The target was a bacterial protein of the YceI family, from Rhodobacterales, possibly a single domain of it. The binder was a 91-residue minibinder.

Target sequence: MKLLLGKLIRPVMAAALLATPAFAADDYVIDSGHTLVVFELNHLGFSKTIGWMGDVSGTISYDADDIAKSAVSVIMAVSAVNTNHPERDGWIKSDKALNVAANPEITFTSTGIEVSTETAGKITGDLTMNGVSKPVVLDAVFNGAGSNPLTKKDTIGVSATTSIMRSDWGVTAFVGPLGDEVAIQIELEAVKAE

Starting binder sequence: MKATEEEVKKMSYEELLKFMKRFLEEHKKYEAAKRIDSFLEEAGKFNDAEKRMLALFFKKNVLSAKDDDKDSLKLIASMTPKEFVKLIRII

The predicted pose of the binder on its target:
């Protein structure tokens, strides 16, 4: 007779689990070890100076049922800038360029996602750099979501590109000899949060 | 300031510095314009290769400058010529 109460609780608990609302999105953490932001700008008309940001962190709210309801928040440390030239990297971090002392982070916070195909879309968001926030549109490719075969962790992958005019963020030093246009390529993996 | 792209490309180092100084004066940047004088005064301290490199850098700056984009000229004018030559090697 005491087992009857346990059976009633079990069906009610199972029905409650089946009746729970479906969650629209899951939280993912950016994998800094497999995420890179690459930038390039013209150098004197001879070549492109290429650099990257390797210390990329943040979160993705991923809605597998409707990608357009997803959200992206990215943080990049200015101290992690690398152009394969330590003296140039020091100058970029100085108060004559990105001024890491006053503005230690570059951030991107999405404000909208438009899907054009199953795998392609545009991510609009606010880019904050050098203490200035302005909207930027990323051309994104959603490479997939699934279990990583090596780690067994649920993983999403995104590639994106954009172009900015650095003077729009007040990063004006040597515009002319150095390109104002900065081409940006993003390769990103994120792992589902526990 | 009135100079065509072809006129700027033909300027010597000293002509370019005088053009840049006049440009800064016309935009009421008198302190920055006066600082260009250190580059003119020290012109004899630079060899021909250094002058060609500086002239290329300055021509690129002048040809792409907008009225509200004077910060690079102010930055250049805030340095000694030796400091500036060192800087353009790394950027």
């Amino acid at each position: 007779m005491k087992l009857l109460l346990g059976k009633l609780i079990r069906p009610v608990m199972a029905a409650a689990l089946l009746a729970t609302p479906a969650f629209a999105a899951d939280d993912y953490v950016i994998d800094s070890g497999h995420t890179l932001v690459v930038f390039e700008l013209n150098h004197l008309g001879f070549s492109k100076t290429i650099g990257w940001m390797g210390d990329v962190s943040g979160t993705i709210s991923y809605d597998a049922d409707d990608i357009a309801k997803s959200a992206v928040s990215v943080i990049m440390a200015v101290s992690a800038v690398n152009t394969n030239h330590p003296e140039r990297d020091g100058w970029i971090k100085s108060d004559k360029a990105l001024n890491v002392a006053a503005n230690p982070e570059i951030t991107f916070t999405s404000t909208g996602i438009e899907v054009s195909t199953e795998t392609a879309g545009k991510i609009t968001g606010d880019l904050t750099m050098n203490g200035v926030s302005k909207p930027v549109v990323l051309d994104a490719v959603f490479n997939g979501a699934g279990s990583n075969p090596l780690t067994k962790k649920d993983t999403i992958g995104v590639s994106a590109t954009t172009s900015i005019m650095r003077s729009d963020w007040g990063v004006t030093a040597f515009v002319g000899p150095l390109g104002d246009e900065v081409a940006i390529q993003i390769e990103l993996e994120a792992v589902k949060a526990e | 300031m009135k100079a065509t792209e072809e006129e700027v490309k033909k300027m010597s180092y000293e002509e370019l510095l005088k053009f840049m100084k006049r440009f800064l004066e016309e935009h009421k940047k008198y302190e920055a314009a006066k600082r260009i004088d250190s580059f003119l005064e020290e012109a004899g301290k630079f060899n021909d290769a250094e002058k060609r490199m500086l002239a290329l850098f300055f021509k690129k700056n002048v040809l792409s400058a907008k009225d509200d984009d004077k910060d690079s000229l102010k930055l250049i004018a805030s340095m000694t010529p030796k400091e500036f030559v060192k800087l353009i090697r790394i950027i």

The site centered on a target loop running from T172 to L178, with H43, L44 and F46 in one neighboring patch and H85, E87, R88, W91 and K96 in another. All structures and binding effects described here were computed, not measured. Each trial changed binder residues in the best design so far, called the parent sequence, and was compared with it.

## Trial 1: Positions 71 and 79

D71N with M79Q ranked lower. In the parent sequence, D71 in helix 5 only grazed target T172, and loop residue M79 had no lasting target contact. The variant could not be placed reliably on the target, so contacts offered no explanation.

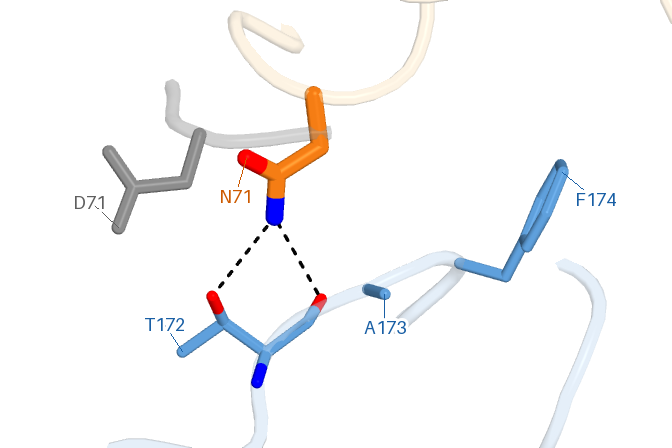
D71N near target T172, A173 and F174, with the old side chain gray, the new one orange and target residues blue. Dashes in these pictures mark polar contacts in a single prediction; the text goes by what most predictions agree on, which may be fewer bonds.

## Trial 2: Positions 60 and 75

K60L with L75I was favored by the calculation. In helix 4, L60 lay against target L44 and P177 as lysine had, plausibly suiting these nonpolar partners better. In helix 5, I75 kept leucine's contacts with target K96 and F174 and added W91. Binder S72 gained packing against target F174 but lost a hydrogen bond to the T172 backbone. Both changes were carried forward.

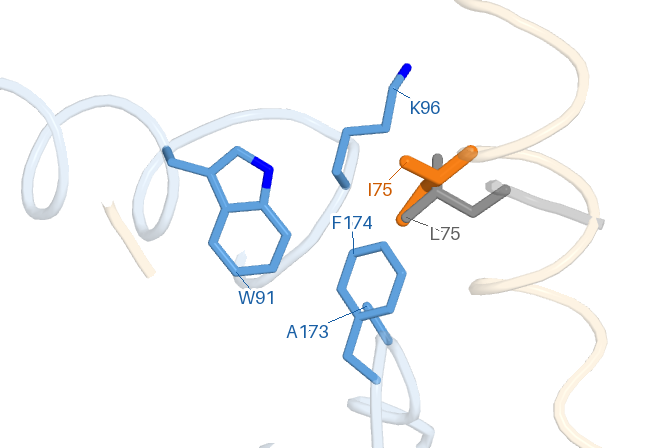
L75I beside target W91, K96, A173 and F174.

## Trial 3: Positions 57 and 66

Predicted binding was much weaker with F57Q and K66R. F57 in helix 4 had rested against target L44, F174 and P177, while loop residue K66 had formed a hydrogen bond to target S167 and a salt bridge with D180. No reliable binding mode emerged. Arginine preserved the charge, so losing the aromatic ring seemed the likelier cause.

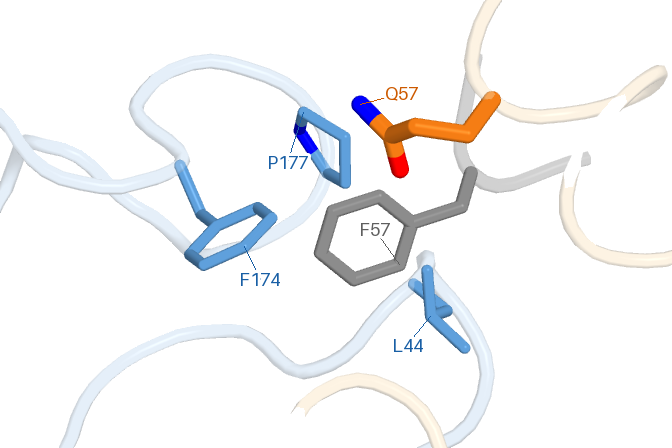
F57Q beside target L44, F174 and P177.

## Trial 4: Positions 69 and 91

D69E with I91V left the ranking essentially unchanged. Loop residue D69 had brushed target T172, F174 and V175, whereas glutamate made no lasting contact. At the binder's C terminus, valine kept isoleucine's packing against target W91 and L178, lost F174 and gained a backbone hydrogen bond to H43. Binder I76 also lost contact with target F174. The parent sequence was retained.

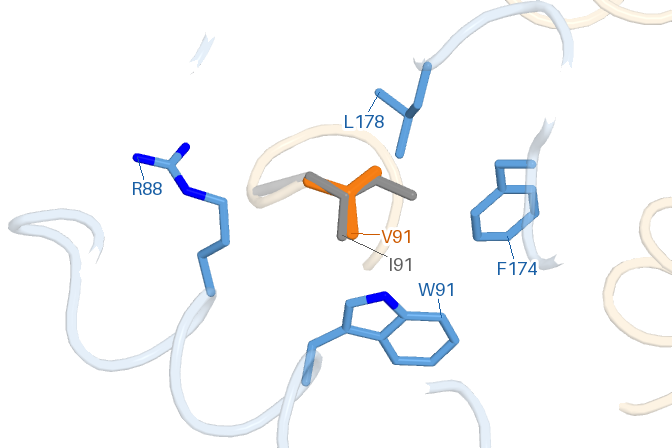
I91V among target R88, W91, F174 and L178.

## Trial 5: Positions 57 and 75

The calculation strongly disfavored F57Y with I75V. Both original residues had touched target F174, and the variant had no dependable placement. Tyrosine may have brought a hydroxyl into the nonpolar patch at target L44 and P177, or the shorter valine may have fitted poorly against W91 and K96.

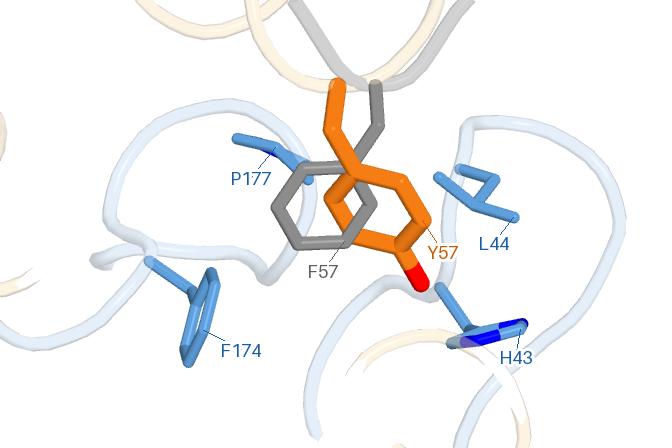
F57Y near target H43, L44, F174 and P177.

## Trial 6: Positions 72 and 91

S72Q with I91M ranked far lower. S72 in helix 5 had both touched target F174 and hydrogen-bonded to its backbone, while I91 had packed against target W91, F174 and L178. The variant's position on the target was uncertain. Either longer side chain might have been hard to accommodate so close to F174.

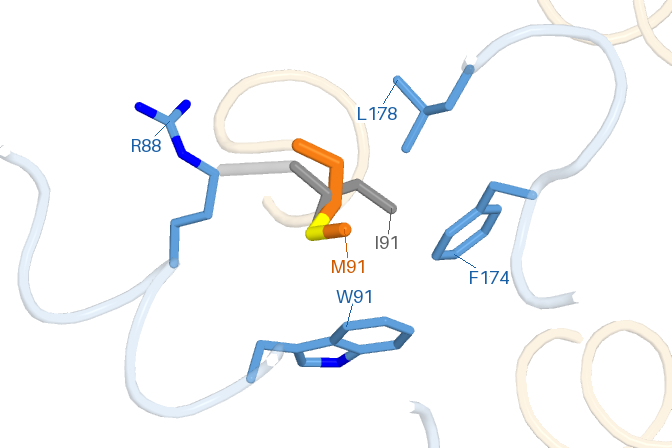
I91M among target R88, W91, F174 and L178.

## Trial 7: Positions 61 and 71

N61L with D71N gave much stronger predicted binding. In helix 4, asparagine had touched only target P177, whereas leucine also reached F174, probably extending the hydrophobic interface. Position 71 hydrogen-bonded to target T172 both as aspartate and as asparagine. D71N had also appeared in the lower-ranked variant of trial 1, a reminder that a pair's result cannot be assigned to one member. Both changes entered the parent sequence.

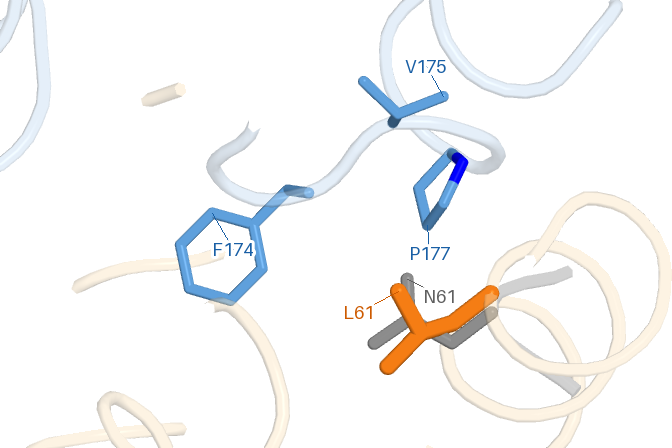
N61L beside target F174, V175 and P177.

## Trial 8: Positions 66 and 84

K66S with F84M was disfavored by the calculation. Serine lost the salt bridge from K66 to target D180 and made no lasting contact in its place. In helix 6, methionine still touched target F174, although a flexible chain may have supported that ring less well than phenylalanine.

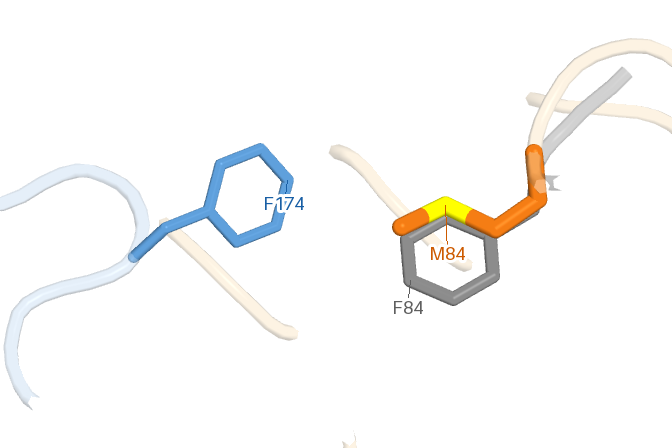
F84M beside target F174.

## Trial 9: Positions 57 and 91

With F57L and I91N, the design ranked far lower. It could not be positioned confidently on the target. Leucine removed the ring that had met target L44, F174 and P177, and asparagine put a polar group where isoleucine had met W91, F174 and L178. Either could have weakened the hydrophobic center.

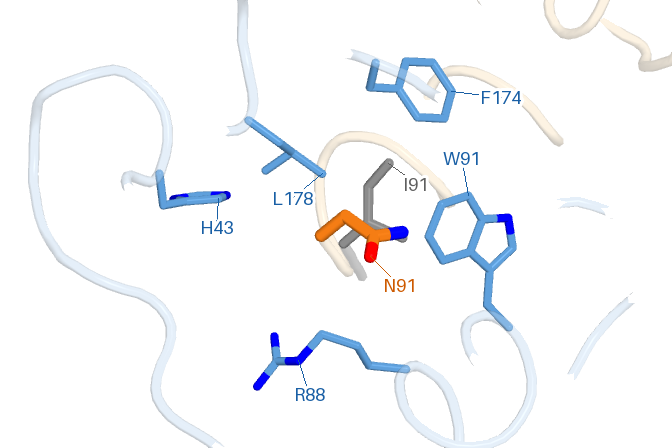
I91N among target H43, R88, W91, F174 and L178.

## Trial 10: Positions 56 and 64

L56H with S64A, both in helix 4, ranked higher. Histidine kept leucine's contact with target F46 and added a hydrogen bond to the L44 backbone. Alanine gave up serine's hydrogen bonds to the backbone of target V175 and G176 and packed against V175 instead. The new polar contact, the new nonpolar one, or both may have helped. The pair was carried forward.

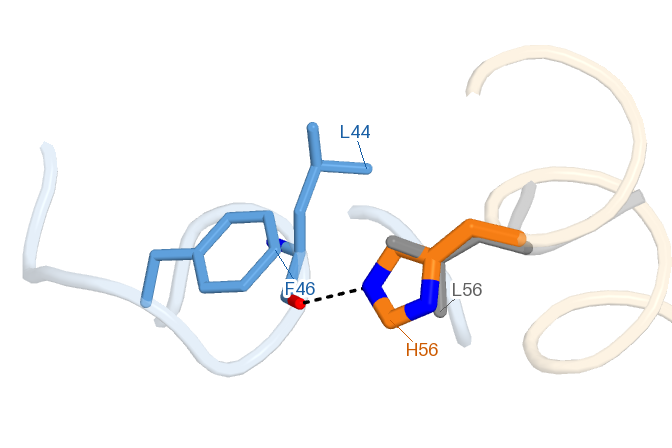
L56H beside target L44 and F46.

## Trial 11: Positions 12 and 28

Predicted binding was about the same with S12T and K28G. Both positions lay in binder loops and had no persistent target contact before or after. Binder I75 picked up a contact with target W91, without evident benefit, and the parent sequence was kept.

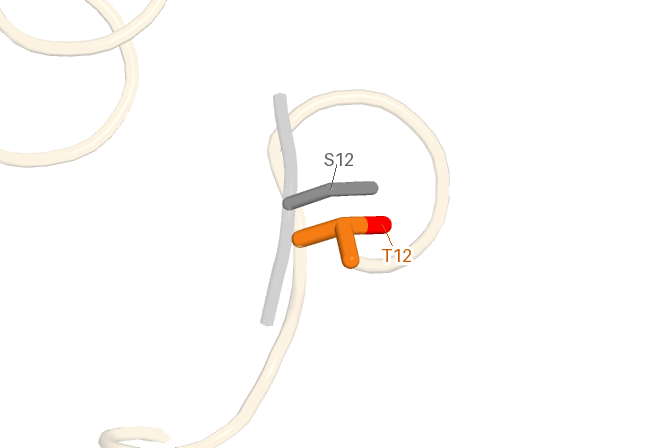
S12T, with no target residue close enough to draw.

## Trial 12: Positions 60 and 64

L60N with A64L weakened predicted binding. Asparagine still touched target P177 but lost L44, while the bulkier leucine at 64 met target G176 instead of V175. Binder K66 gained a salt bridge with target D180, and binder I75 a contact with W91, but these apparently did not offset a poorer fit along helix 4.

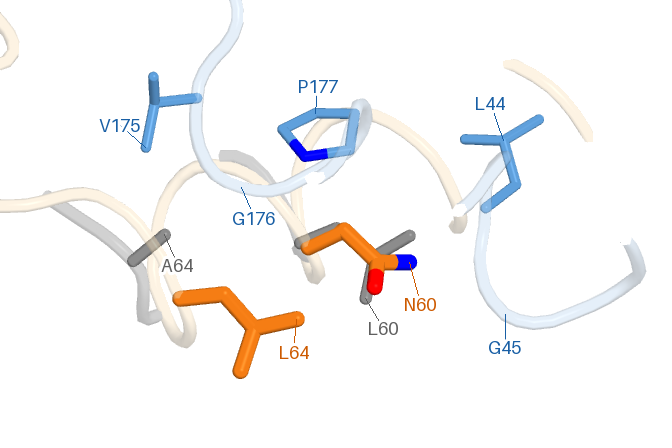
L60N and A64L near target L44, V175, G176 and P177.

## Trial 13: Positions 90 and 91

I90E with I91A was heavily disfavored by the calculation. At the end of helix 6, glutamate lost isoleucine's packing against target R88 and placed a negative charge near target E87. Alanine lost the packing against target W91, F174 and L178. The backbone hydrogen bonds to target R88 and H43 survived, suggesting that they could not make up for charge repulsion or lost hydrophobic contact.

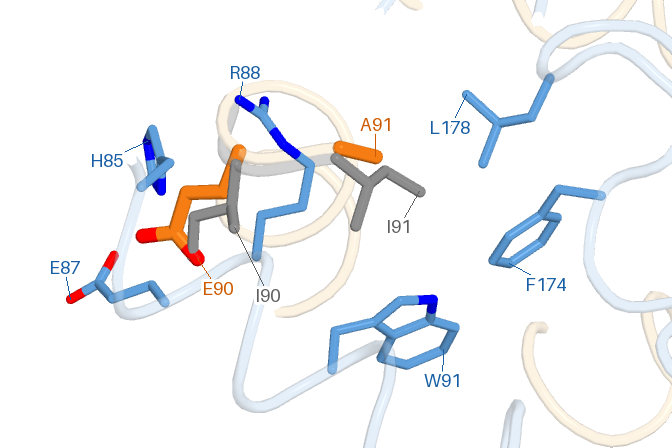
I90E and I91A among target H85, E87, R88, W91, F174 and L178.

## Trial 14: Positions 75 and 87

I75W with L87I ranked much lower. Tryptophan still touched target K96, A173 and F174, and I87 in helix 6 still touched target W91 and F174. However, binder N71 lost its hydrogen bond to target T172, and binder S72 lost both its hydrogen bond and its packing with F174. The large indole ring may have pushed helix 5 away from the target loop.

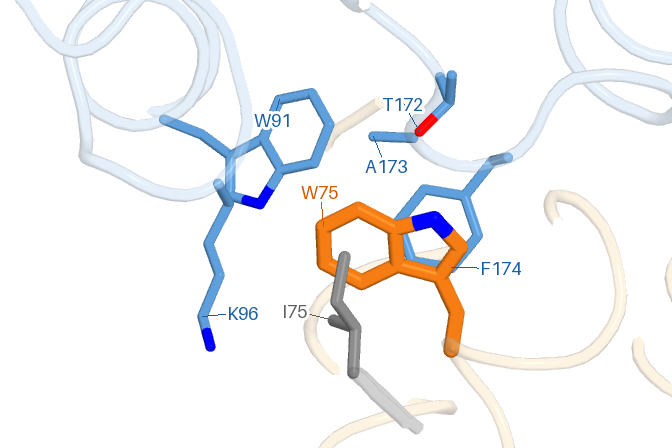
I75W among target W91, K96, T172, A173 and F174.

## Trial 15: Positions 56 and 84

Predicted binding became far weaker with H56Y and F84Y. Y56 kept histidine's contacts and added packing against target L44, and Y84 still met target F174. Binder S72 gained a hydrogen bond to the target T172 backbone and binder K86 a salt bridge with target E87, while binder I90 lost packing against R88. These contacts did not explain so large a drop, though a poorly accommodated hydroxyl was one possibility.

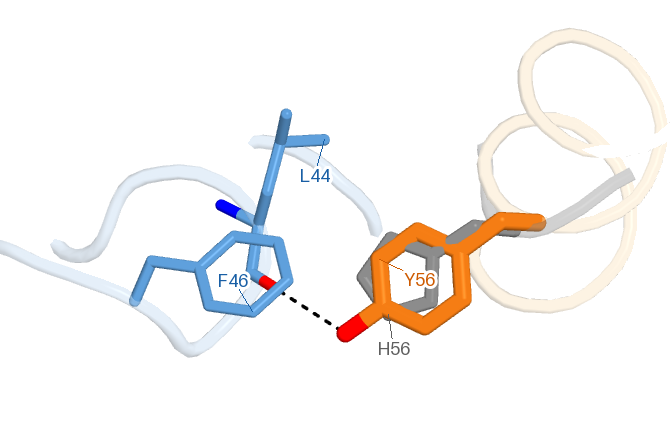
H56Y beside target L44 and F46.

## Trial 16: Positions 61 and 90

The calculation disfavored L61N with I90A. Restoring asparagine at 61 removed the contact with target F174, leaving P177. Alanine at 90 kept its contact with target E87 and its backbone hydrogen bond to R88 but no longer packed against H85 or R88. Although binder I75 gained target W91, both changes reduced nonpolar contact, which probably accounted for the result.

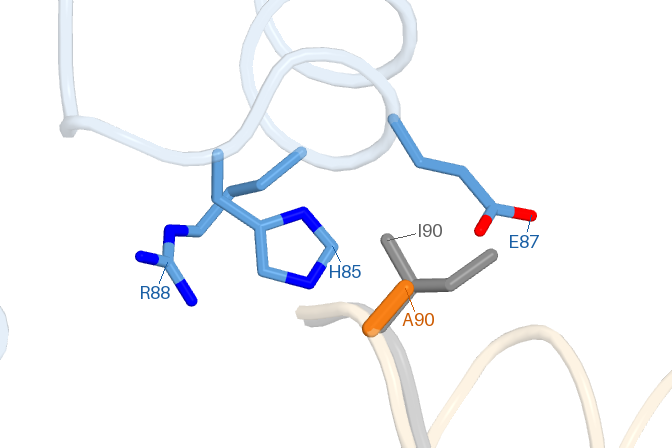
I90A beside target H85, E87 and R88.

## Trial 17: Positions 18 and 70

K18E with K70L ranked higher. Neither position, in helices 2 and 5 respectively, held a steady contact with the target before or after. Binder D69 gained packing against target T172, and binder S72 a hydrogen bond to its backbone. The benefit was presumably indirect, perhaps arising from reduced positive charge or a settling of helix 5. Both changes were kept.

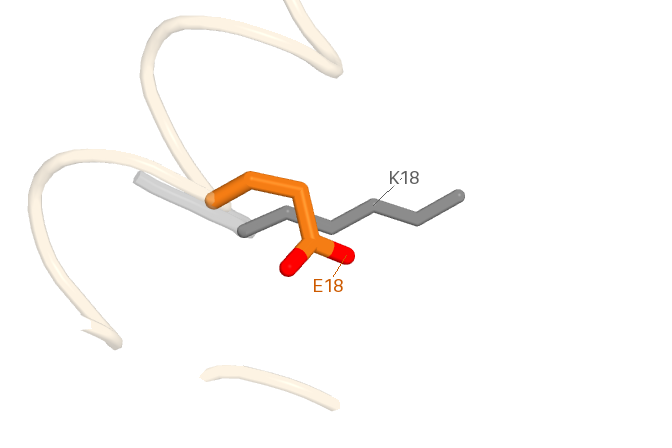
K18E, with no target residue close enough to draw.

## Trial 18: Positions 68 and 71

D68S with N71D produced weaker predicted binding. Loop position 68 had no stable target contact in either form, and position 71 kept its hydrogen bond to target T172, so contacts did not explain the decline. Together with trial 7, the result hinted that a neutral amide suited position 71, although trial 1 left room for doubt.

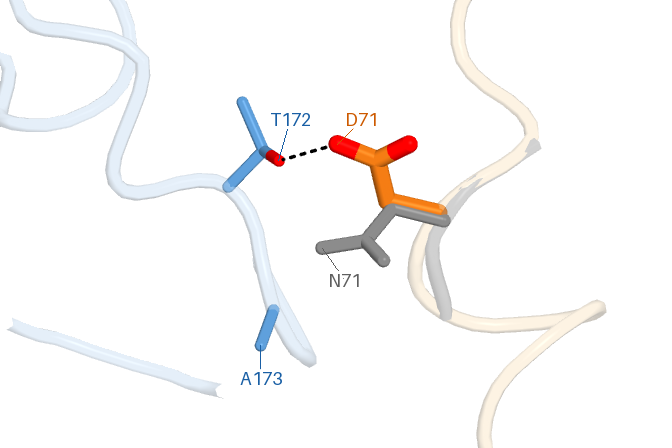
N71D beside target T172 and A173.

## The final design

The best design came from trial 17 and carried K18E, L56H, K60L, N61L, S64A, K70L, D71N and L75I. It ranked far higher than the starting binder, and its interface was predicted with confidence.

Final binder sequence: MKATEEEVKKMSYEELLEFMKRFLEEHKKYEAAKRIDSFLEEAGKFNDAEKRMLAHFFKLLVLAAKDDDLNSLKIIASMTPKEFVKLIRII

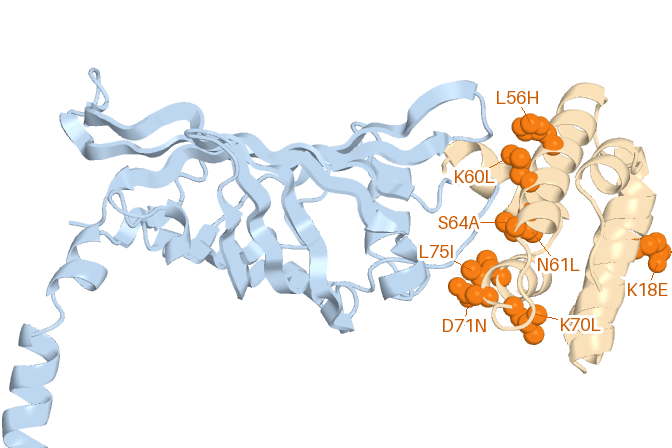
The final complex, with the target pale blue, the binder pale orange and side chains that differ from the start as orange spheres.

## What the target wants from a binder

Because changes came in pairs, preferences at single positions remained inferences. The predictions favored a hydrophobic enclosure of target F174, formed by binder F57, I75, I76, F84, L87 and I91. Every variant that replaced F57 ranked far lower, and both that replaced F84 lost ground. Position 75 appeared to suit isoleucine, and position 91 a branched nonpolar residue, isoleucine or valine.

Along helix 4, the predictions favored leucines at 60 and 61 against target P177, with L60 also covering L44, and a small alanine at 64 against V175. At the other end of the interface, they favored binder I90 against target H85, E87 and R88. The preferred polar residues were binder H56, bonded to the target L44 backbone, N71, bonded to T172, and the small S72, bonded to the backbone of T172 and F174.

The predictions argued against polar residues at binder positions 57, 60, 61 and 91, a negative charge at 90, and alanine at 90 or 91. Added bulk at 64, 72 or 75 and tyrosine at 56 or 84 likewise appeared only in variants with weaker predicted binding.